The binder, an antibody Fv, covered the positively charged N-terminal helix of bacterial ribosome-binding factor A and parts of the loops beside it. All structures and outcomes reported here were predicted by computation, and none was tested experimentally.

Target sequence: MKYRKERLSNLIAEELSKLIVRELEFDGALVTITDVGISHDADFADVKFSVIPSTKAKEVSKIFDQNAGHLQRLLIRKLSMRSIPYIRFEYDPGLEKAQKVEKILLEEGVTEEPKEE

Starting binder: VH: QVQLQESGPGLVEPSGTLSLTCAVSGGSIEGFIFWTWVRQTPGTGLEWIGEIDQTGETEYNPSLKSRVTISVDKSKNQFSLKLSSVIAADTAAYYCARLEFFPSYSEYWGQGTLVTVSS VL: DIQMTQSPSSLSASVGDRVSITCRASQNIDNDLNWYQQKPGKAPKLLINANNKLQSGVPSRVSGSGSGTDFTLTISSLQSEDFATYYCQQEDDPPYTFGQGTKVEIK

A model of the two together, with the target as the first chain:
């Protein structure tokens, strides 16, 4: 079932991303769906998202939590399905961790690396 | 009750095109559904031909991919198989099936139709 | 392509016998295995999905076990309606290949 679950997760990711842009406002944050995974029993669709700037991650998570039921109902209607796996949002800190590493390297590079101007 | 019925010519000339239609009744297109074709040659086992999902995405058996097209007409609750450039080895019983893997797994099969490739 | 090898190719048994049919995949397919029963002139009938999930209307004397590459269909007490040909199918990776079948005949 790997490929069939992957098809469903891709459909959810695509249509959910469109609904999020249409239905929600994140006030100065860029929010991206980074992954959708269907649980083994297909009870849950685990939706991972990234936030720029990462300082808004908690605010965005709260918005998703408050709107998860609404997004679930809209997605069911848009897909013309009787039901879908229960949608759960999870913050993906991978971008935040990459930005933190980049910031450290740039600060140390100003003190350590050759100037290329 | 979901019911599937195959239809199409039972005899096809070599190098011609095998064309079958599967009519689906007693069910809706409300679910994540795969429409599937399977064939069975006389005296041998079963062979999966391919499938199409509700978004129109297809997956075909690589052995047939250059010759096979599966399509769905949601408004008629029908899906079809076309297999081009047929040879004697394509003589088989052809089955259509409807698979729903969510929320729970179910399969519904047609009764099959024999297609003979003969000159 | 994942090859599915069934054994035996045929067996003879009497009503009341316990029979087992094995299916071996050429690679790990987790639990993505179906078992089908087919009688002459009929379409295959799904008995078991995902190795051990019995379909509605299938008697409890039919069971599936195994995982990974080695799978077994067991009929604990054979009945007259169980004389048929049985097929396994993997649904892990396309093409979704079938075993060659096992014919269960009356002794």
């Amino acid at each position: 079932m790997k490929y069939r679950k992957e098809r469903l997760s891709n459909l959810i990711a695509e249509e959910l991303s469109k609904l999020i842009v249409r239905e929600l406002e994140f006030d100065g944050a860029l929010v991206t769906i980074t992954d959708v995974g269907i649980s083994h029993d297909a009870d849950f669709a685990d939706v991972k998202f990234s936030v720029i700037p990462s300082t808004k991650a908690k605010e965005v998570s709260k918005i998703f939590d408050q709107n998860a039921g609404h997004l679930q109902r809209l997605l069911i209607r848009k897909l013309s399905m009787r039901s879908i796996p229960y949608i759960r949002f999870e913050y993906d800190p991978g971008l935040e961790k990459a930005q933190k590493v980049e910031k450290i390297l740039l600060e140390e590079g100003v003190t350590e690396e050759p100037k290329e101007e | 009750q979901v019911q599937l019925q195959e239809s199409g010519p039972g005899l096809v000339e070599p190098s011609g095109t095998l064309s079958l239609t599967c009519a689906v009744s007693g069910g809706s297109i409300e679910g994540f559904i795969f429409w599937t074709w399977v064939r069975q040659t006389p005296g041998t086992g079963l062979e999966w031909i391919g499938e199409i999902d509700q978004t129109g995405e297809t997956e075909y058996n690589p052995s047939l991919k250059s010759r096979v097209t599966i399509s769905v007409d949601k408004s008629k609750n029908q899906f079809s198989l076309k297999l081009s450039s047929v040879i004697a080895a394509d003589t088989a019983a052809y089955y259509c099936a409807r698979l729903e893997f969510f929320p729970s797994y179910s399969e519904y099969w047609g009764q099959g139709t024999l297609v003979t490739v003969s000159s | 392509d994942i090859q599915m090898t069934q054994s035996p190719s045929s067996l003879s048994a009497s009503v009341g016998d316990r029979v087992s049919i094995t299916c071996r995949a050429s690679q790990n397919i987790d639990n993505d295995l179906n078992w089908y029963q087919q009688k002459p002139g009929k379409a295959p009938k799904l008995l078991i999905n995902a190795n051990n999930k019995l379909q509605s209307g299938v008697p409890s004397r039919v069971s599936g076990s195994g995982s990974g590459t080695d799978f077994t269909l067991t009929i604990s007490s054979l009945q007259s309606e169980d004389f048929a040909t049985y097929y396994c199918q993997q649904e892990d990776d396309p093409p979704y290949t079938f075993g060659q079948g096992t014919k269960v005949e009356i002794k």

Residues were numbered sequentially along each chain. At the outset, heavy-chain Phe32, Phe34 and Phe101 lay along the target helix, while acidic binder residues paired with target Lys2, Arg4 and Arg7. Each mutant was built on and compared with the parent sequence, the best design up to that point.

Once heavy-chain p.Phe34Tyr + p.Thr55Ala + p.Leu99Val and light-chain p.Glu91Ile were introduced, the predicted interaction weakened. Tyr34 in CDR-H1 still lay against target Arg4 and Arg7, and Val99, like the leucine, only grazed Arg4. Ala55 lost target Leu11. Ile91 touched target Met1 but gave up a backbone hydrogen bond to it and a salt bridge to Arg4. No single mutation could be blamed.

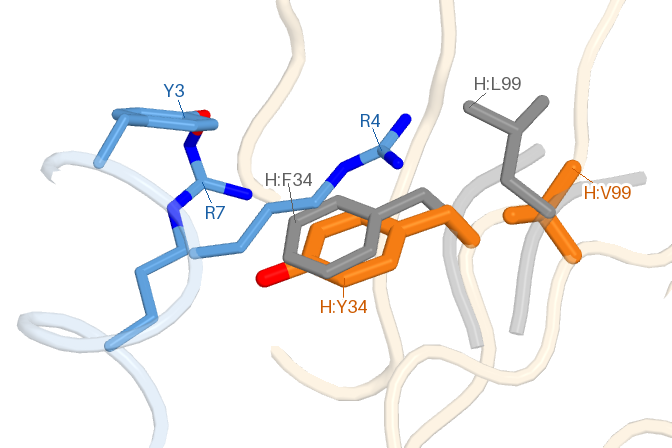
Heavy-chain p.Phe34Tyr and p.Leu99Val with target Tyr3, Arg4 and Arg7; in close-ups, old side chains are gray, new ones orange and target residues blue. Throughout, dashed lines are the polar contacts of just the one model drawn; only those that persist from model to model count as bonds in the text.

Predicted binding, given heavy-chain p.Phe102Ile, stayed about level. This CDR-H3 residue kept target Ala42, Ile84 and Pro85 and exchanged Ser83 for Leu8. The largely nonpolar patch apparently accepted a branched aliphatic side chain as readily as a ring, but the mutation was not retained.

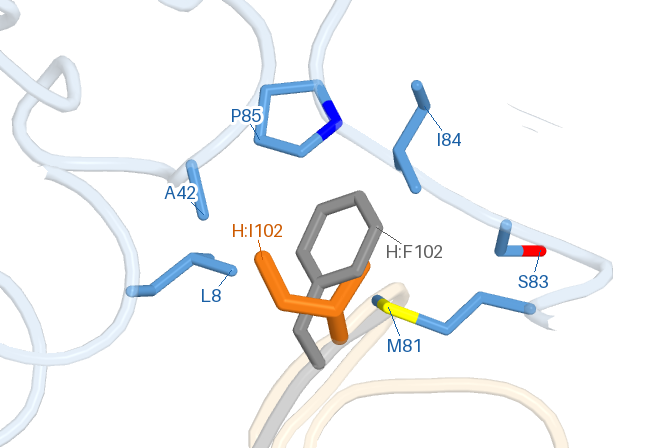
Heavy-chain p.Phe102Ile with target Leu8, Ala42, Met81, Ser83, Ile84 and Pro85.

Heavy-chain p.Gly31Asp tended to worsen modelled binding. The CDR-H1 glycine had brushed target Met81, whereas the aspartate brushed Ser80 and formed no salt bridge. Heavy-chain Arg98 also came close to target Arg82, so charge repulsion or lost loop flexibility may have contributed.

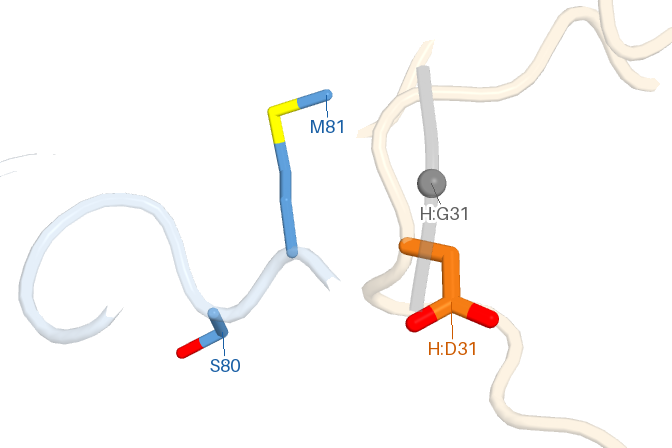
Heavy-chain p.Gly31Asp with target Ser80 and Met81.

With heavy-chain p.Ser28Asn applied, predicted binding was roughly maintained. The serine, at the edge of CDR-H1, had only marginal contact with target Arg82, and the asparagine had no persistent partner. That contact seemed dispensable, and the parent sequence was kept.

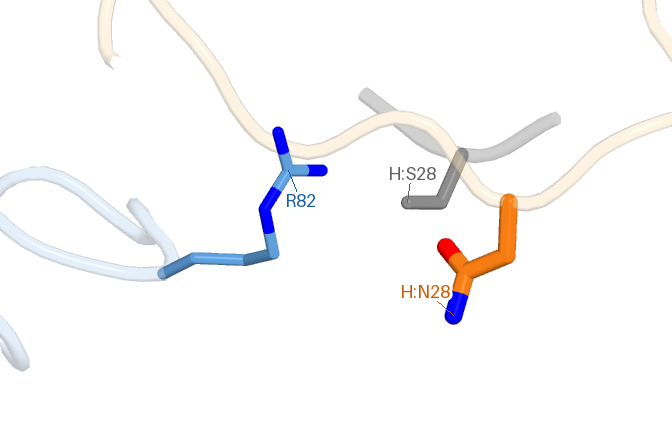
Heavy-chain p.Ser28Asn with target Arg82.

Computationally, the binder carrying heavy-chain p.Phe32Arg bound far less favorably than the parent sequence. The CDR-H1 ring had covered target Arg7, Leu8 and Leu11; the arginine reached only Leu11 and Met81, and heavy-chain Phe101 lost target Lys5. A positive charge was probably ill suited to a greasy patch on an already basic helix.

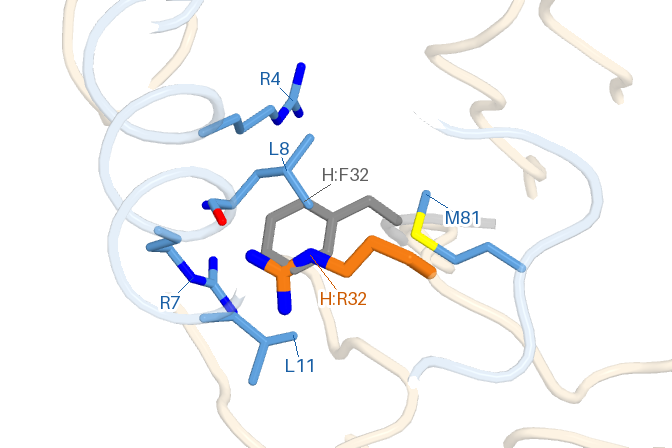
Heavy-chain p.Phe32Arg with target Arg4, Arg7, Leu8, Leu11 and Met81.

The heavy-chain p.Phe32Ser mutant's predicted affinity sank below that of the parent sequence. Serine lost all three helix contacts and merely skimmed target Ser80. Heavy-chain Ile33 moved against target Leu8 and Met81, but heavy-chain Phe101 lost Lys5 and Leu8. Both substitutions at position 32 thus suggested a need for hydrophobic bulk.

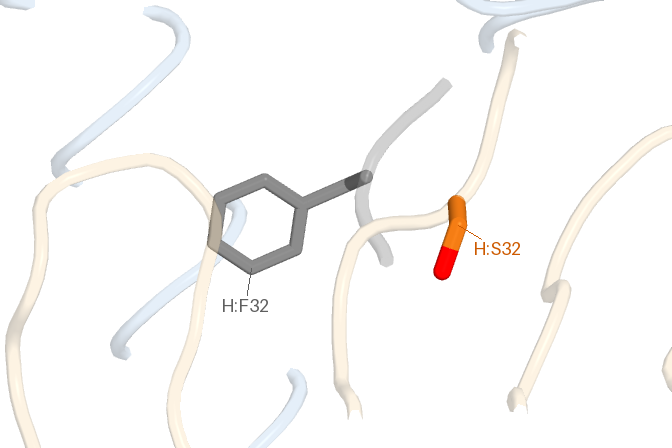
Heavy-chain p.Phe32Ser, with the old binder superimposed on the new pose and no target residue near enough to be drawn.

Once light-chain p.Asp32Glu was introduced, the modelled interaction strengthened. The longer CDR-L1 side chain stayed against target Met1 but lost the hydrogen bond to its backbone, while heavy-chain Glu57 settled against target Arg7. Extra reach may have suited the basic N terminus, although the contacts did not clearly explain the gain. This mutant became the parent sequence.

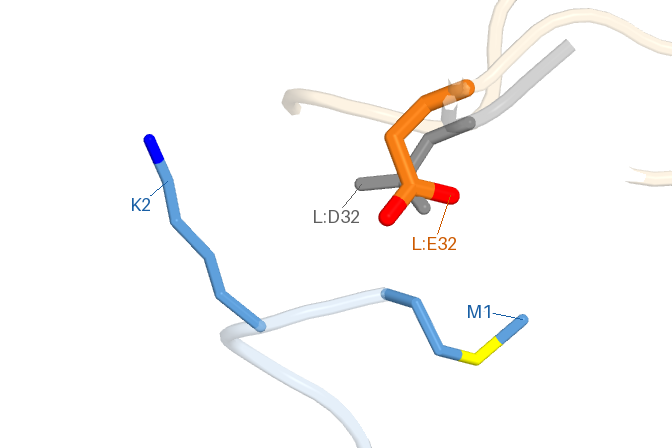
Light-chain p.Asp32Glu with target Met1 and Lys2.

Predicted binding, given heavy-chain p.Glu59Gln + p.Leu99Val and light-chain p.Glu91Ile + p.Asp92Glu, rose. Gln59 in CDR-H2 gained contact with target Tyr3. In CDR-L3, Glu92 replaced a salt bridge to target Lys2 with close contact and hydrogen bonds to the backbone of Met1 and Lys2. Val99 loosened its contact with target Arg4, and Ile91 again gave up the glutamate's polar bonds. Around target Arg7, heavy-chain Thr55 gained a hydrogen bond while other CDR-H2 contacts were lost. Engaging the target's first three residues may have outweighed the losses, but no mutation was isolated. All four were carried forward.

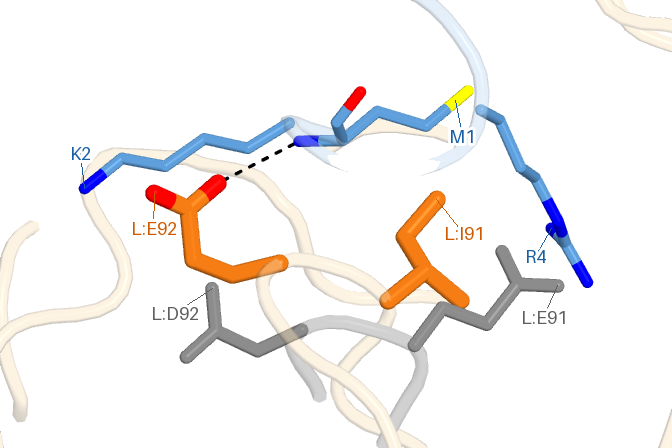
Light-chain p.Asp92Glu and p.Glu91Ile with target Met1, Lys2 and Arg4.

Heavy-chain p.Phe34Asp greatly worsened predicted binding. The aspartate formed salt bridges with target Arg4 and Arg7, where the ring had lain against both, but heavy-chain Phe32, Thr55 and Glu57 lost their contacts with Arg7. Arginine offers a flat guanidinium group and an aliphatic stem as well as a charge. Covering these surfaces appeared more valuable than adding a carboxylate near the already acidic CDR-H2.

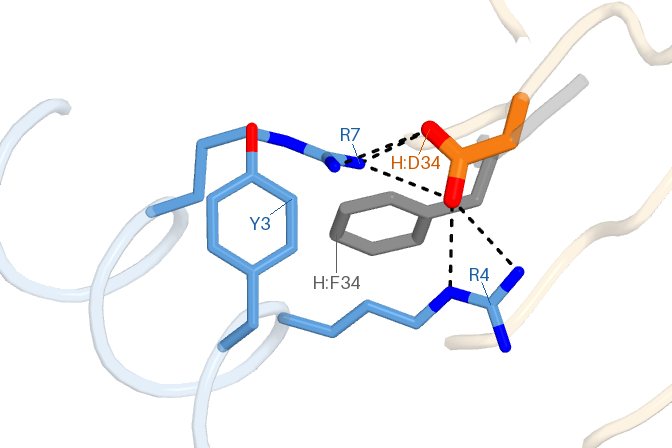
Heavy-chain p.Phe34Asp with target Tyr3, Arg4 and Arg7.

With heavy-chain p.Gly31Val + p.Phe34Glu + p.Phe102Leu and light-chain p.Glu92Arg applied, predicted binding was sharply reduced. Glu34 bridged both target arginines, as the aspartate had. Leu102 made only glancing contact with the nonpolar patch, and Val31 stayed marginal near target Ser80. Arg92 made backbone hydrogen bonds to target Lys2 and Tyr3 but placed a positive charge beside the lysine. Ring loss, looser packing and repulsion could each have contributed.

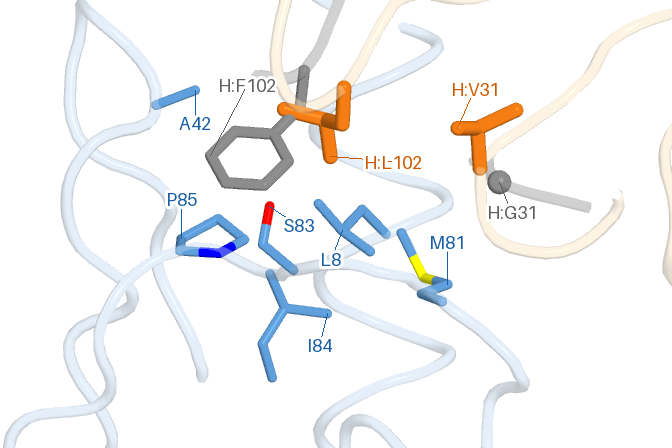
Heavy-chain p.Phe102Leu and p.Gly31Val with target Leu8, Ala42, Met81, Ser83, Ile84 and Pro85.

Computationally, the binder carrying heavy-chain p.Phe101Leu bound less favorably than the parent sequence. The CDR-H3 phenylalanine had spanned target Met1, Arg4, Lys5 and Leu8, and leucine kept only the first two. Hydrophobicity alone seemed insufficient without the ring's reach along the helix.

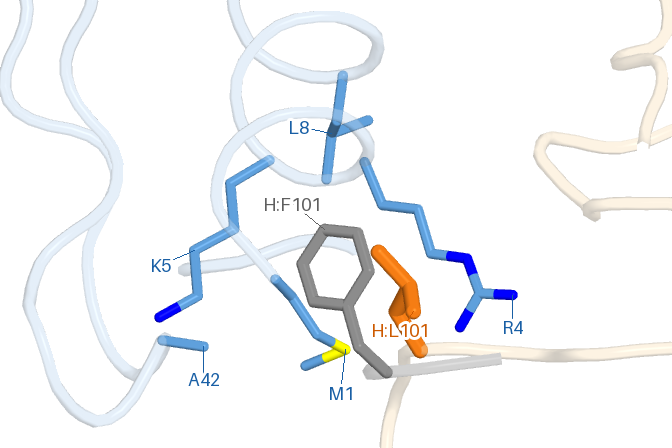
Heavy-chain p.Phe101Leu with target Met1, Arg4, Lys5, Leu8 and Ala42.

The light-chain p.Asn31Asp mutant's predicted affinity stayed close to that of the parent sequence. The CDR-L1 asparagine had no steady partner, whereas the aspartate hydrogen-bonded to target His40, and light-chain Glu32 bonded to the backbone of target Met1. Such peripheral bonds may have done little more than replace bonds to water. The mutant was not adopted.

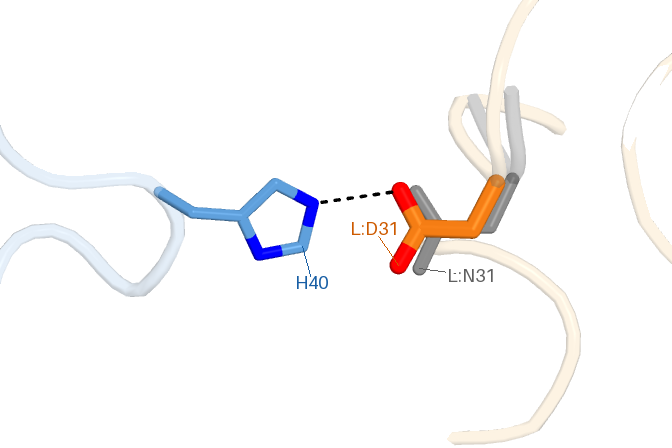
Light-chain p.Asn31Asp with target His40.

Once heavy-chain p.Thr55Ala + p.Phe102Ile and light-chain p.Asn31Asp + p.Pro94Leu were introduced, the predicted interaction strengthened. Ala55 gave up a hydrogen bond to target Arg7 and contact with Leu11. Ile102 sat against target Leu8, Met81 and Pro85, Asp31 again bonded to His40, and Leu94 in CDR-L3 took over the proline's contact with Tyr3. Light-chain Glu32 gained a salt bridge to target Lys5 and a bond to the Met1 backbone. Because Ile102 and Asp31 had each been about neutral alone, the gain may have arisen from the other mutations or from the combination. All four entered the parent sequence.

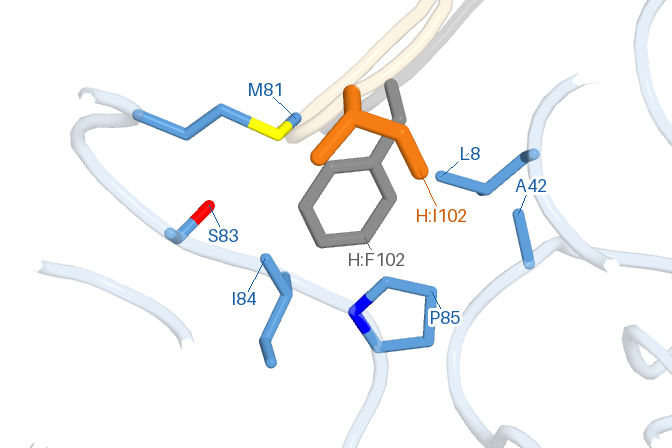
Heavy-chain p.Phe102Ile with target Leu8, Ala42, Met81, Ser83, Ile84 and Pro85.

Modelled binding, given heavy-chain p.Gly56Leu + p.Phe101Leu + p.Ser104Thr and light-chain p.Ile91Asp, dropped. Positions 56 and 104 had no lasting target contact before or after, and Asp91 added a backbone hydrogen bond to target Met1. Leu101 lost target Lys5, Leu8 and Ala42, making it a plausible cause in view of its earlier effect alone.

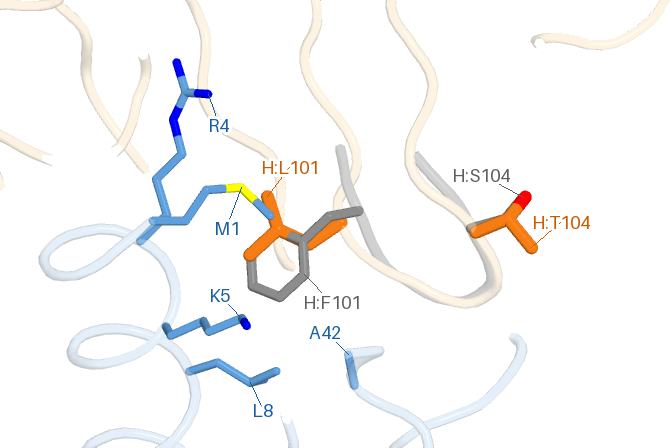
Heavy-chain p.Phe101Leu and p.Ser104Thr with target Met1, Arg4, Lys5, Leu8 and Ala42.

Heavy-chain p.Phe34Leu + p.Thr36His with light-chain p.Lys53Gly + p.Asp93Tyr severely worsened predicted binding. Leu34 still touched target Arg4 and Arg7, and His36 remained marginal near Arg4. Gly53 in CDR-L2 lost a salt bridge to target Asp41, Tyr93 in CDR-L3 lost one to Lys2, and light-chain Glu32 lost its bridge to Lys5. The cost of these three charge pairs could not be separated from that of removing the ring at position 34.

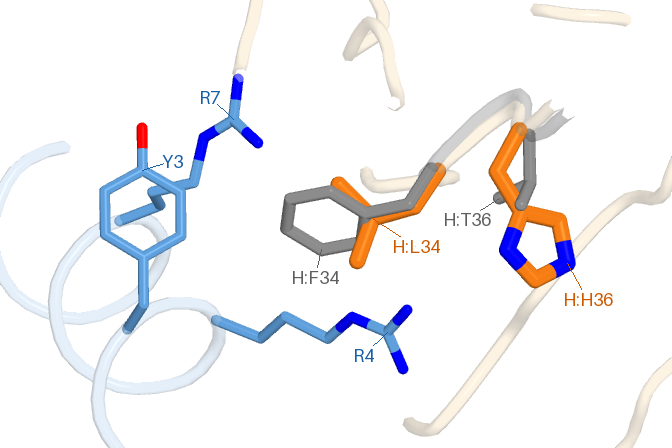
Heavy-chain p.Phe34Leu and p.Thr36His with target Tyr3, Arg4 and Arg7.

With heavy-chain p.Phe34Trp applied, predicted binding was reduced. Tryptophan contacted the same two target arginines, and light-chain Glu92 even gained a salt bridge to target Lys2, so the contacts did not explain the decline. The site may have required phenylalanine's size and shape as well as an aromatic surface.

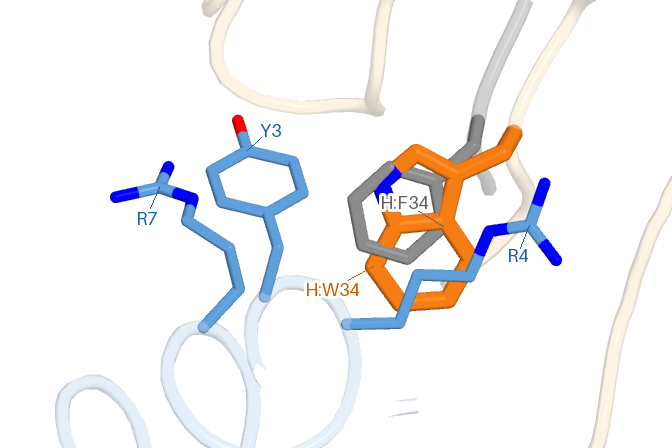
Heavy-chain p.Phe34Trp with target Tyr3, Arg4 and Arg7.

Computationally, the binder carrying heavy-chain p.Phe34Tyr + p.Asp53Glu + p.Phe101Leu and light-chain p.Glu92Tyr bound far less favorably than the parent sequence. Tyr34 shifted from target Arg7 toward Tyr3 and hydrogen-bonded to the Arg4 backbone, while Glu53 preserved the salt bridge to Arg7. Leu101 again reached only target Met1 and Arg4. Tyr92 lost the backbone bonds to target Met1 and Lys2, and light-chain Glu32 lost its bridge to Lys5. Several losses along the N terminus probably accumulated.

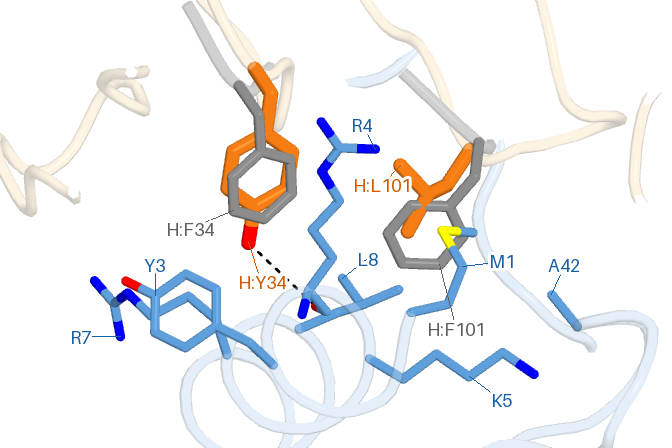
Heavy-chain p.Phe101Leu and p.Phe34Tyr with target Met1, Tyr3, Arg4, Lys5, Arg7, Leu8 and Ala42.

The best design overall carried heavy-chain p.Thr55Ala + p.Glu59Gln + p.Leu99Val + p.Phe102Ile and light-chain p.Asn31Asp + p.Asp32Glu + p.Glu91Ile + p.Asp92Glu + p.Pro94Leu. It was predicted to bind far better than the starting binder, through a confidently modelled interface.

Final sequence: VH: QVQLQESGPGLVEPSGTLSLTCAVSGGSIEGFIFWTWVRQTPGTGLEWIGEIDQAGETQYNPSLKSRVTISVDKSKNQFSLKLSSVIAADTAAYYCARVEFIPSYSEYWGQGTLVTVSS VL: DIQMTQSPSSLSASVGDRVSITCRASQNIDDELNWYQQKPGKAPKLLINANNKLQSGVPSRVSGSGSGTDFTLTISSLQSEDFATYYCQQIEDLPYTFGQGTKVEIK

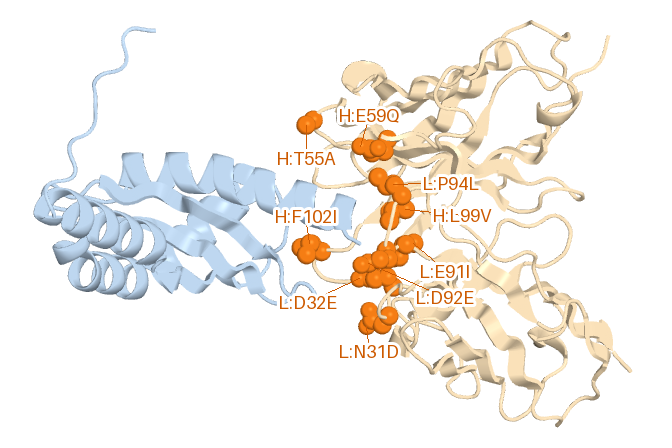
The whole final complex, with the target in pale blue, the binder in pale orange and side chains that differ from the start as orange spheres.

Taken together, the predictions favored three heavy-chain phenylalanines along the target helix: Phe32 over Arg7, Leu8 and Leu11, Phe34 against Arg4 and Arg7, and Phe101 reaching from Met1 to Leu8. Heavy-chain position 102 accepted phenylalanine or isoleucine on the nonpolar patch around target Pro85, and heavy-chain Gln59 and light-chain Leu94 contacted target Tyr3.

Around this core, the favored design placed acidic side chains. Heavy-chain Glu51 and Asp53 paired with target Arg4 and Arg7, and light-chain Glu32, Glu92 and Asp93 engaged target Met1, Lys2 and Lys5. Light-chain Lys53 supplied the opposite charge for target Asp41. Of these, only the choice of glutamate over aspartate at light-chain position 32 was shown to help on its own. The predictions argued against shrinking or enlarging the core rings, trading them for charges even when salt bridges formed, adding aspartate at heavy-chain position 31, and bringing positive side chains against the basic helix.